# Changing an antibody's interface with CutA

The target was the divalent-cation tolerance protein CutA from Thiofilum: MTANHLILLTSWPDLTAAQQAAKLFVEQHLAACVKLIPQAQSFYIWDNQLEESTETILIIKTTQQQYQALQETLIRIHPYQVPELIGYPASHGLPAYLAWIEQSTQ

The starting binder was an antibody Fv: VH: EVQLQQSGPELVKPGASVKISCKASGYTFTSYNMNWVKQSPEKSLEWIGEMKPRNGFITYNQNFKAKATLTVDQSSSTAYMQLKSLTSEDSAVYYCARKPAGRGSRLYNVSDVWGTGTTVTVSS VL: DIQMTQSPASLSASVGATVTITCRTSENAGLSLAWYQQRQGKSPQLLVYAGDNLADGVPSRFSGSGSGTQYSLKINSLQSEDVARYYCQHKYLATITFGGGTQLEIK

Structure prediction before any mutation:
Amino acid sequence: MTANHLILLTSWPDLTAAQQAAKLFVEQHLAACVKLIPQAQSFYIWDNQLEESTETILIIKTTQQQYQALQETLIRIHPYQVPELIGYPASHGLPAYLAWIEQSTQ
Amino acid sequence: EVQLQQSGPELVKPGASVKISCKASGYTFTSYNMNWVKQSPEKSLEWIGEMKPRNGFITYNQNFKAKATLTVDQSSSTAYMQLKSLTSEDSAVYYCARKPAGRGSRLYNVSDVWGTGTTVTVSS
Amino acid sequence: DIQMTQSPASLSASVGATVTITCRTSENAGLSLAWYQQRQGKSPQLLVYAGDNLADGVPSRFSGSGSGTQYSLKINSLQSEDVARYYCQHKYLATITFGGGTQLEIK
Repeated sequence: MTANHLILLTSWPDLTAAQQAAKLFVEQHLAACVKLIPQAQSFYIWDNQLEESTETILIIKTTQQQYQALQETLIRIHPYQVPELIGYPASHGLPAYLAWIEQSTQ
Repeated sequence: EVQLQQSGPELVKPGASVKISCKASGYTFTSYNMNWVKQSPEKSLEWIGEMKPRNGFITYNQNFKAKATLTVDQSSSTAYMQLKSLTSEDSAVYYCARKPAGRGSRLYNVSDVWGTGTTVTVSS
Repeated sequence: DIQMTQSPASLSASVGATVTITCRTSENAGLSLAWYQQRQGKSPQLLVYAGDNLADGVPSRFSGSGSGTQYSLKINSLQSEDVARYYCQHKYLATITFGGGTQLEIK
């Protein structure tokens, strides 16, 4: 069986923008919880140059049911042309916590 | 040189529609998002919406959802805005303005290049 | 909805003076507050981004400052070419809101 619960990762350019996105995802029941980790140092190649930037990481707990709506909202509000959004199924979890994720995402 | 050249002025009757063009040159069209802004005769600025040419996503200001339709033609690097059911309140100067959208851009929240402007006059 | 209050609405000052325009937002703007200059008959041009960074080619007599919900654009040593209308801009999520504008004139 495919896991119903998802952990998503997305990176945002600053803490204020990340906070605005986190509040929206929770208020619209697209996510049960969003945890923010500021001051991440990112390294990558862009336009054939090694780039370095400071980003805020969002860790999002949601469900398969909400993934498409969350992705659509993220693409609309995210400042990047190709926003980071990577998901992992939750292979294990405390049953009450998993039920809470389902209840919070409707 | 980066330029956003808009179509010329429009004089139209109430109830009609108009389609404004914004031709981009001097940059990779899909690397920037295209915004549209209304400037009233009283000089207030209102954001109309944003078109993301790379994936086709559009975000509208709620006040303009029934008024404006944003499209792009990637092959000609041209963005369009259609305004329908025109009234005298739609008489304004309309601008297109590009917004950087690349990861690593220091200008990700701002419009760094604005179009030449298109004056729309709705006669009674 | 985001509310933006820009003041003053108009302002007149002598060449060489220092002037300040303010912008108050209903939400924390963070790095999403910008300033634009529009000279008569021209399109707006970016002056300040991310609160306090000058766009390329902008004279150093311009400066932006502020945090949270209150921001300012300061012009030191006012010049005659600074006659223009000035707007702040706030981006909140996907939504862009402009201040009401400030018309600057020389006495």

The site included two target helices, one carrying Gln20 and the other Ile75, Arg76 and Ile77, along with a loop through Pro79, Tyr80 and Gln81 and strands bearing Tyr44, Trp46 and Glu55. Antibody residues are labelled heavy or light and numbered sequentially along each chain. All structures and binding effects were computed, and experiments might show otherwise.

## Heavy Arg54Phe

Heavy Arg54, in CDR-H2, lay against target Gln81 and was changed to phenylalanine. In silico, affinity improved over the starting design, and this variant became the parent sequence.

The ring kept the contact with target Gln81 and also reached Val82, whose nonpolar side chain probably suited it better than it did a charged arginine.

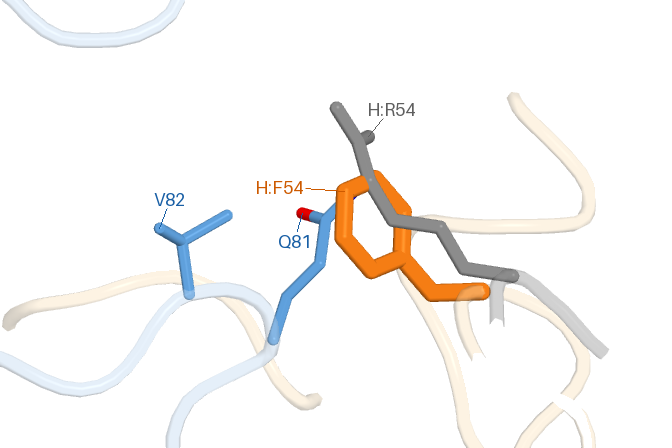
Heavy Arg54Phe beside target Gln81 and Val82, with the old side chain gray, the new one orange and target residues blue. The close-ups each come from a single predicted structure, whose polar contacts are dashed; only those that persist from model to model count as bonds in the text.

## Heavy Phe57Val, heavy Ser111Met and light Thr95Ile

Heavy Phe57 in CDR-H2 touched target Glu72, Ile75 and Arg76, while heavy Ser111 and light Thr95 had no steady target contact. The predicted verdict was beneficial, and all three changes were carried forward.

The valine retained only target Arg76, and the other two positions still made no lasting contact, so the contacts did not explain the gain.

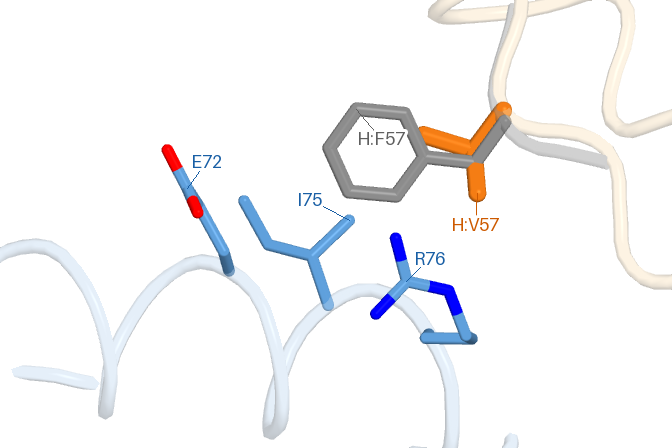
Heavy Phe57Val with target Glu72, Ile75 and Arg76.

## Heavy Ser31Gly, Phe54Trp and Gly104Asp

Heavy Ser31 grazed target Gln81, heavy Phe54 covered target Gln81 and Val82, and the backbone of heavy Gly104 hydrogen-bonded to target Tyr44. Put simply, the variant was predicted to stick about as tightly as before, and the parent sequence stayed.

The aspartate hydrogen-bonded to target Trp46 but sat near the like-charged Asp47, while the tryptophan lost target Val82. Gains and losses may have cancelled.

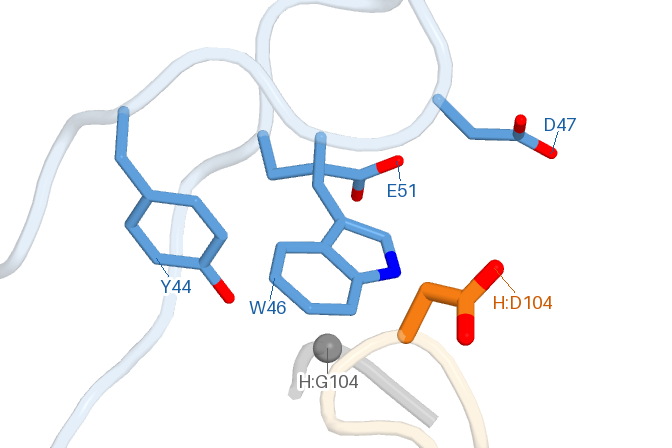
Heavy Gly104Asp with target Tyr44, Trp46 and Asp47.

## Heavy Lys52Gly, light Gly30Asp and light Leu93Gln

Heavy Lys52 hydrogen-bonded to the target backbone at Ile75 and Arg76. Light Gly30 brushed target Thr16, and light Leu93 in CDR-L3 nestled against target Gln20, Ala21 and Ile77. Computed affinity fell far below that of the parent sequence.

Glycine lost the lysine's bonds, the aspartate stayed peripheral, and glutamine only skimmed target Leu24 and Ile77. Loosening two contact points at once probably contributed, though their shares could not be separated.

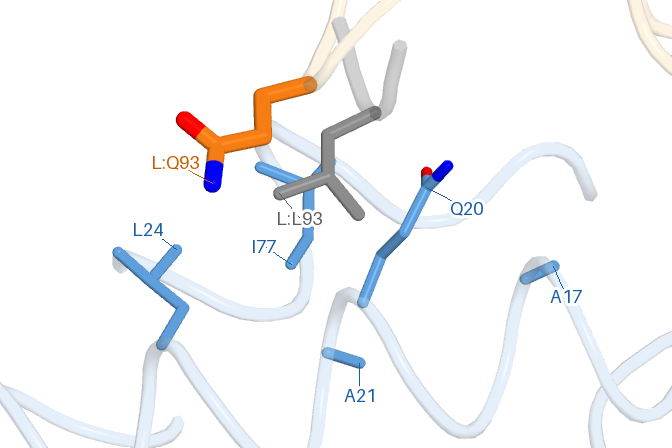
Light Leu93Gln with target Gln20, Ala21, Leu24 and Ile77.

## Heavy Gly102Leu, light Leu93Val and light Ala94Leu

Heavy Gly102 in CDR-H3 scarcely reached target Trp46, Tyr80 and Gln81. Light Leu93 bridged the two target helices, and light Ala94 touched target Ile77. The changes were predicted to be inconsequential together and were not kept.

Heavy Leu102 met target Trp46 and Gln81, and light Leu94 added target Arg76. Light Val93 gained a backbone hydrogen bond to target Gln20 but lost Ala21. The added packing may have offset the shorter valine.

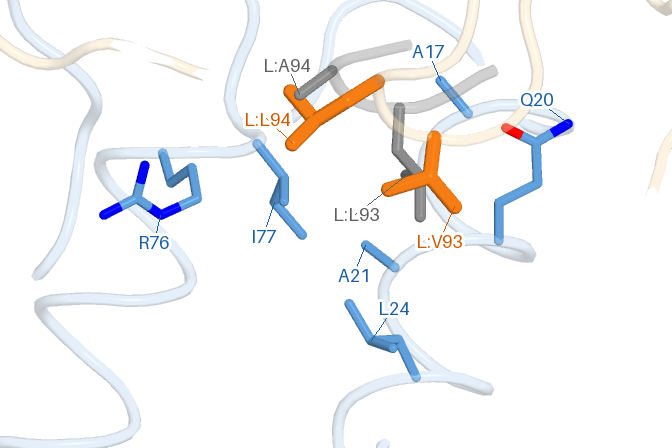
Light Leu93Val and Ala94Leu with target Gln20, Ala21, Arg76 and Ile77.

## Heavy Lys99Arg and Gly102Phe

In CDR-H3, heavy Lys99 had no steady target partner, and heavy Gly102 lay just at the edge of target Trp46, Tyr80 and Gln81. The pair made the modelled binder stick more tightly, and both changes entered the parent sequence.

The arginine hydrogen-bonded to the backbone of target Pro79, and the phenylalanine rested on target Trp46. Arginine's longer reach, aromatic packing or both could explain the gain, which came even though heavy Lys52 lost its bonds to the target backbone.

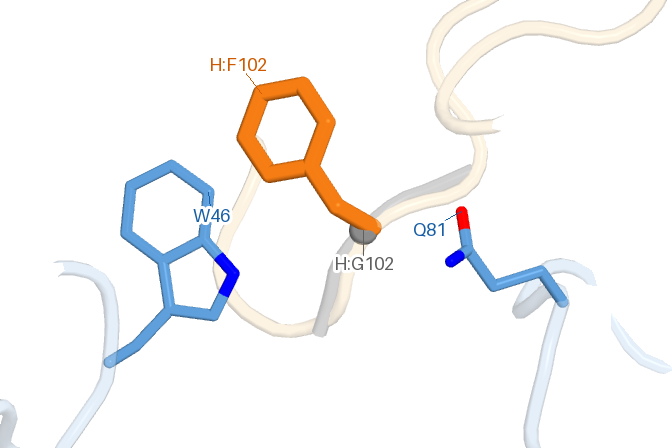
Heavy Gly102Phe with target Trp46 and Gln81.

## Heavy Arg103Lys

Heavy Arg103 in CDR-H3 lay against target Tyr44 and Tyr80 and formed a salt bridge with Glu55. In silico, the lysine variant's affinity was on par with the parent sequence, which was retained.

Lysine reproduced these contacts, suggesting that either long, positively charged side chain could serve.

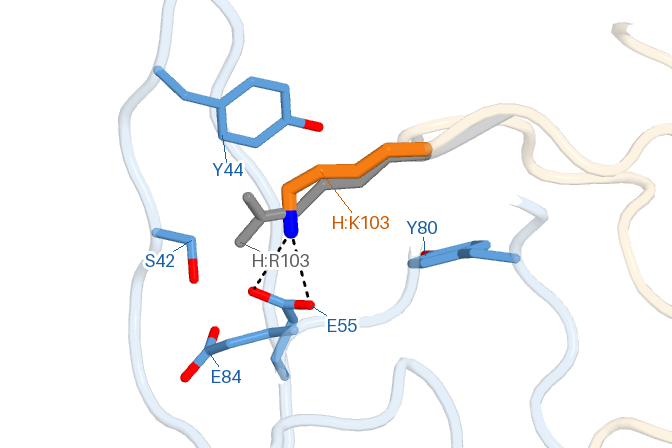
Heavy Arg103Lys with target Tyr44, Glu55 and Tyr80.

## Light Tyr92Phe and Leu93Pro

Light Tyr92 touched target Gln20, while light Leu93 now reached target Trp12 as well as Gln20, Ala21 and Ile77. The computed verdict was detrimental.

Phenylalanine preserved the tyrosine's contact, but proline lost target Trp12 and Ala21. Its short, rigid ring was the likelier cause, although this variant did not isolate it.

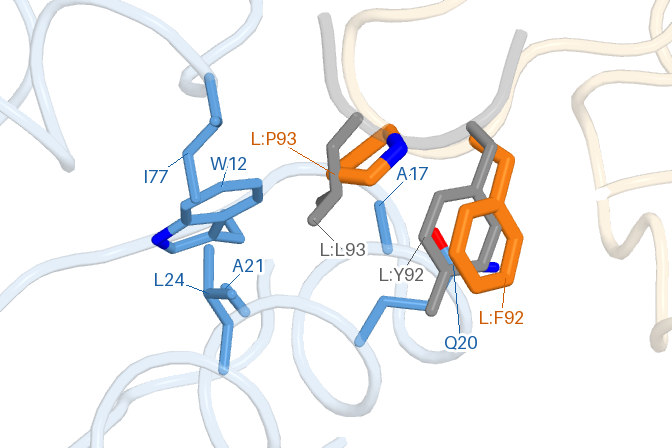
Light Tyr92Phe and Leu93Pro with target Trp12, Gln20, Ala21 and Ile77.

## Light Gly30Asn, Leu31His and Ala94Arg

Light Gly30 grazed target Thr16, light Leu31 touched target Asp14, and light Ala94 sat against target Arg76 and Ile77. With these changes, the binder was expected to stick far less tightly.

Each position kept its partners, but the new arginine brought a positive charge close to target Arg76, and heavy Arg99 lost its bond to target Pro79. Charge repulsion was a plausible contributor.

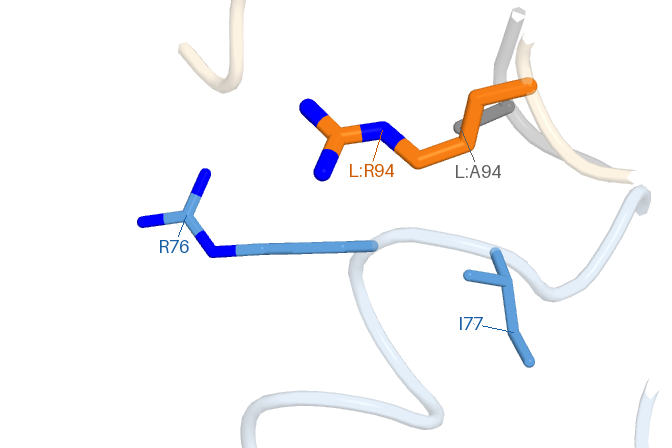
Light Ala94Arg with target Arg76 and Ile77.

## Light Leu93Val

Light Leu93, seated among target Trp12, Gln20, Ala21 and Ile77, was changed to valine on its own. Predicted affinity declined relative to the parent sequence.

Valine made a backbone hydrogen bond to target Gln20 but lost Trp12 and Ala21. Since both side chains are nonpolar, leucine's extra reach appeared to matter.

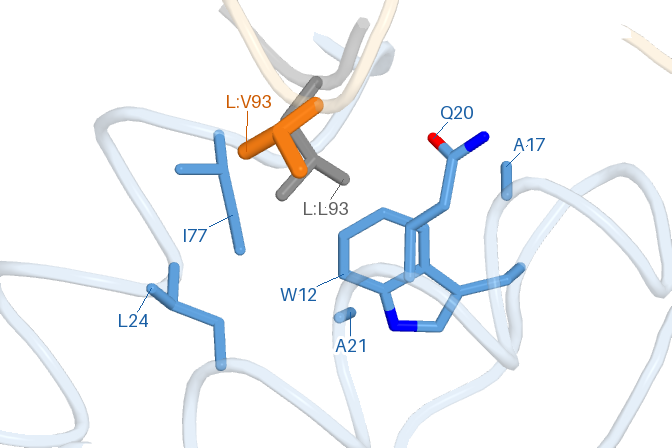
Light Leu93Val with target Trp12, Gln20, Ala21 and Ile77.

## Heavy Lys52Gln, heavy Ala101Phe and light Leu93Trp

Heavy Lys52 leaned on target Arg76, heavy Ala101 held target Gln81 through packing and a backbone-to-backbone hydrogen bond, and light Leu93 spanned the helices and target Trp12. The modelled effect was strongly detrimental.

Glutamine made no steady contact, and tryptophan lost target Trp12. Phenylalanine kept the alanine's contacts, but heavy Phe54 lost target Val82 and heavy Arg99 its hydrogen bond. The larger rings may have displaced neighbouring loops, though no single change could be blamed.

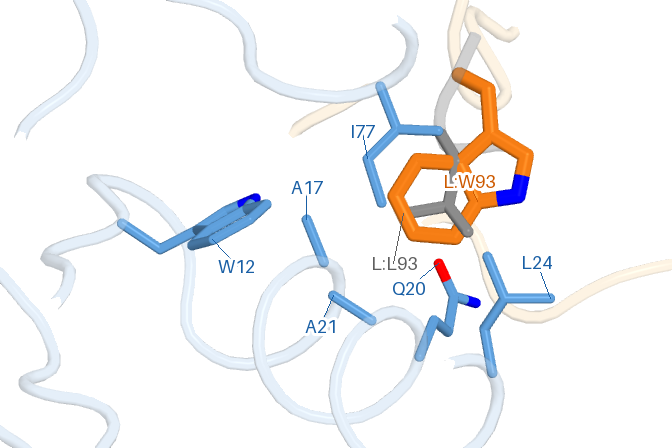
Light Leu93Trp with target Trp12, Gln20, Ala21 and Ile77.

## Heavy Arg103Ile and light Tyr92Leu

Heavy Arg103 paired with target Glu55 beside Tyr44 and Tyr80, and light Tyr92 lay on target Gln20. Put simply, the changes loosened the predicted hold on the target.

Isoleucine touched both target tyrosines and Trp46 but could form no salt bridge, while leucine kept target Gln20. Nonpolar contact apparently did not make up for the charge pair, although the light change may also have mattered.

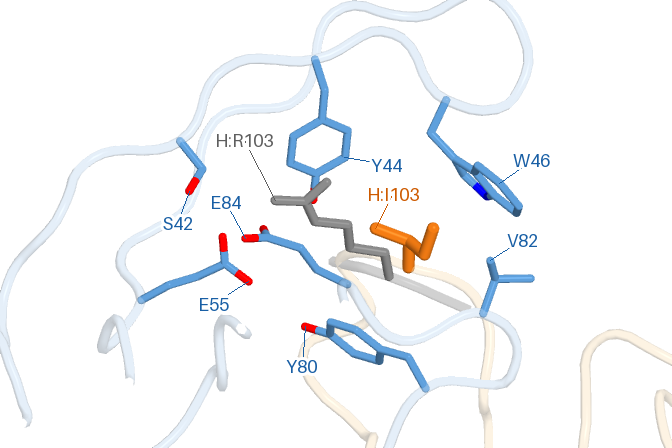
Heavy Arg103Ile with target Tyr44, Trp46, Glu55 and Tyr80.

## Heavy Ala101Lys and light Gly30Tyr

Heavy Ala101 sat backbone to backbone with target Gln81, and light Gly30 skimmed target Thr16. In silico, affinity dropped steeply relative to the parent sequence.

Both positions kept their contacts, which left the size of the drop unexplained. Heavy Arg99 again lost its bond to target Pro79, hinting that a large residue at heavy position 101 disturbed CDR-H3.

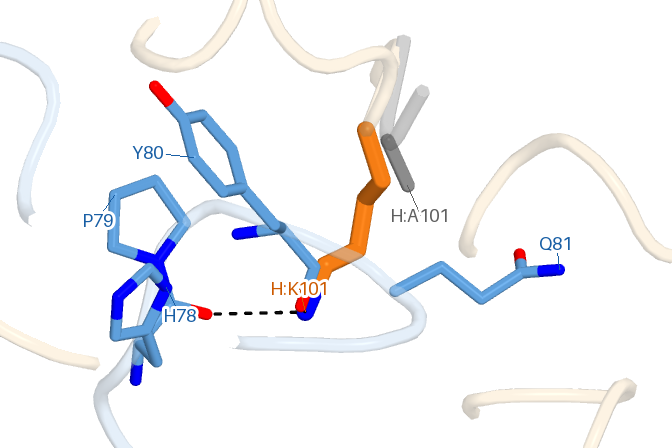
Heavy Ala101Lys with target Pro79, Tyr80 and Gln81.

## Heavy Lys52Arg

Heavy Lys52 in CDR-H2 rested against target Arg76. The predicted verdict on arginine was inconsequential, so lysine stayed.

Arginine kept that contact and hydrogen-bonded to the target backbone at Ile75 and Arg76, but heavy Thr59 and light Ala94 both lost touch with target Arg76. The new bonds may merely have compensated for the lost packing.

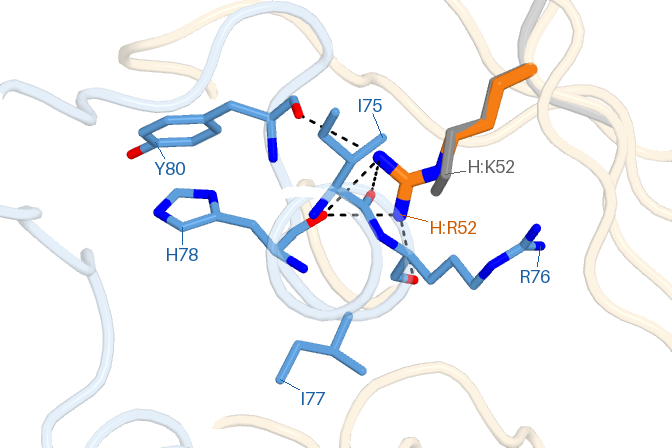
Heavy Lys52Arg with target Ile75 and Arg76.

## Heavy Phe54Tyr, heavy Val57Ile and light Leu93Glu

Heavy Phe54 covered target Gln81 and Val82, heavy Val57 now just brushed target Ile75, and light Leu93 met target Trp12, Gln20, Ala21 and Ile77. The variant was predicted to stick less tightly.

Tyrosine kept the ring's contacts and isoleucine settled against target Ile75, but glutamate retained only target Ile77. Placing a charge in this largely nonpolar patch was the likeliest cost.

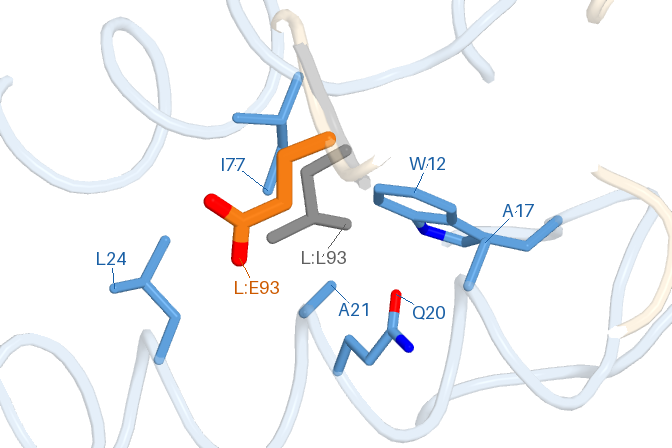
Light Leu93Glu with target Trp12, Gln20, Ala21 and Ile77.

## The resulting design

The best design carried heavy Arg54Phe, Phe57Val, Lys99Arg, Gly102Phe and Ser111Met, with light Thr95Ile: VH: EVQLQQSGPELVKPGASVKISCKASGYTFTSYNMNWVKQSPEKSLEWIGEMKPFNGVITYNQNFKAKATLTVDQSSSTAYMQLKSLTSEDSAVYYCARRPAFRGSRLYNVMDVWGTGTTVTVSS VL: DIQMTQSPASLSASVGATVTITCRTSENAGLSLAWYQQRQGKSPQLLVYAGDNLADGVPSRFSGSGSGTQYSLKINSLQSEDVARYYCQHKYLAIITFGGGTQLEIK

Its predicted binding was far better than that of the starting design, and its interface was modelled with moderate confidence.

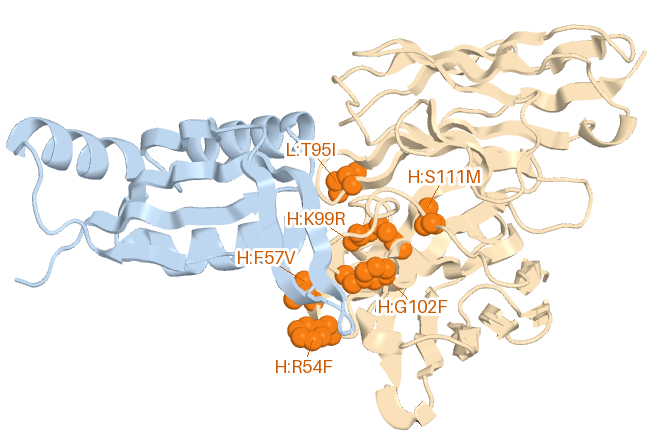
The final complex, with the target pale blue, the binder pale orange and side chains that differ from the start as orange spheres.

## What this target wants from a binder

The predictions favored leucine at light 93, reaching target Trp12, Gln20, Ala21 and Ile77, and phenylalanine at heavy 54, against target Gln81 and Val82. At heavy 103, arginine or lysine suited target Glu55 and the nearby tyrosines, and either also served at heavy 52 beside target Arg76. Heavy Arg99 and Phe102 were favored as a pair, engaging the backbone of target Pro79 and the ring of Trp46. Heavy Val57, heavy Met111 and light Ile95 helped as a group, for no evident structural reason.

The predictions disfavored shortening light Leu93 to valine. On the weaker evidence of combined changes, they also argued against polar residues, proline or tryptophan there, against large side chains in place of heavy Ala101, against removing the positive charge at heavy 52 or 103, and against adding one at light 94 next to target Arg76.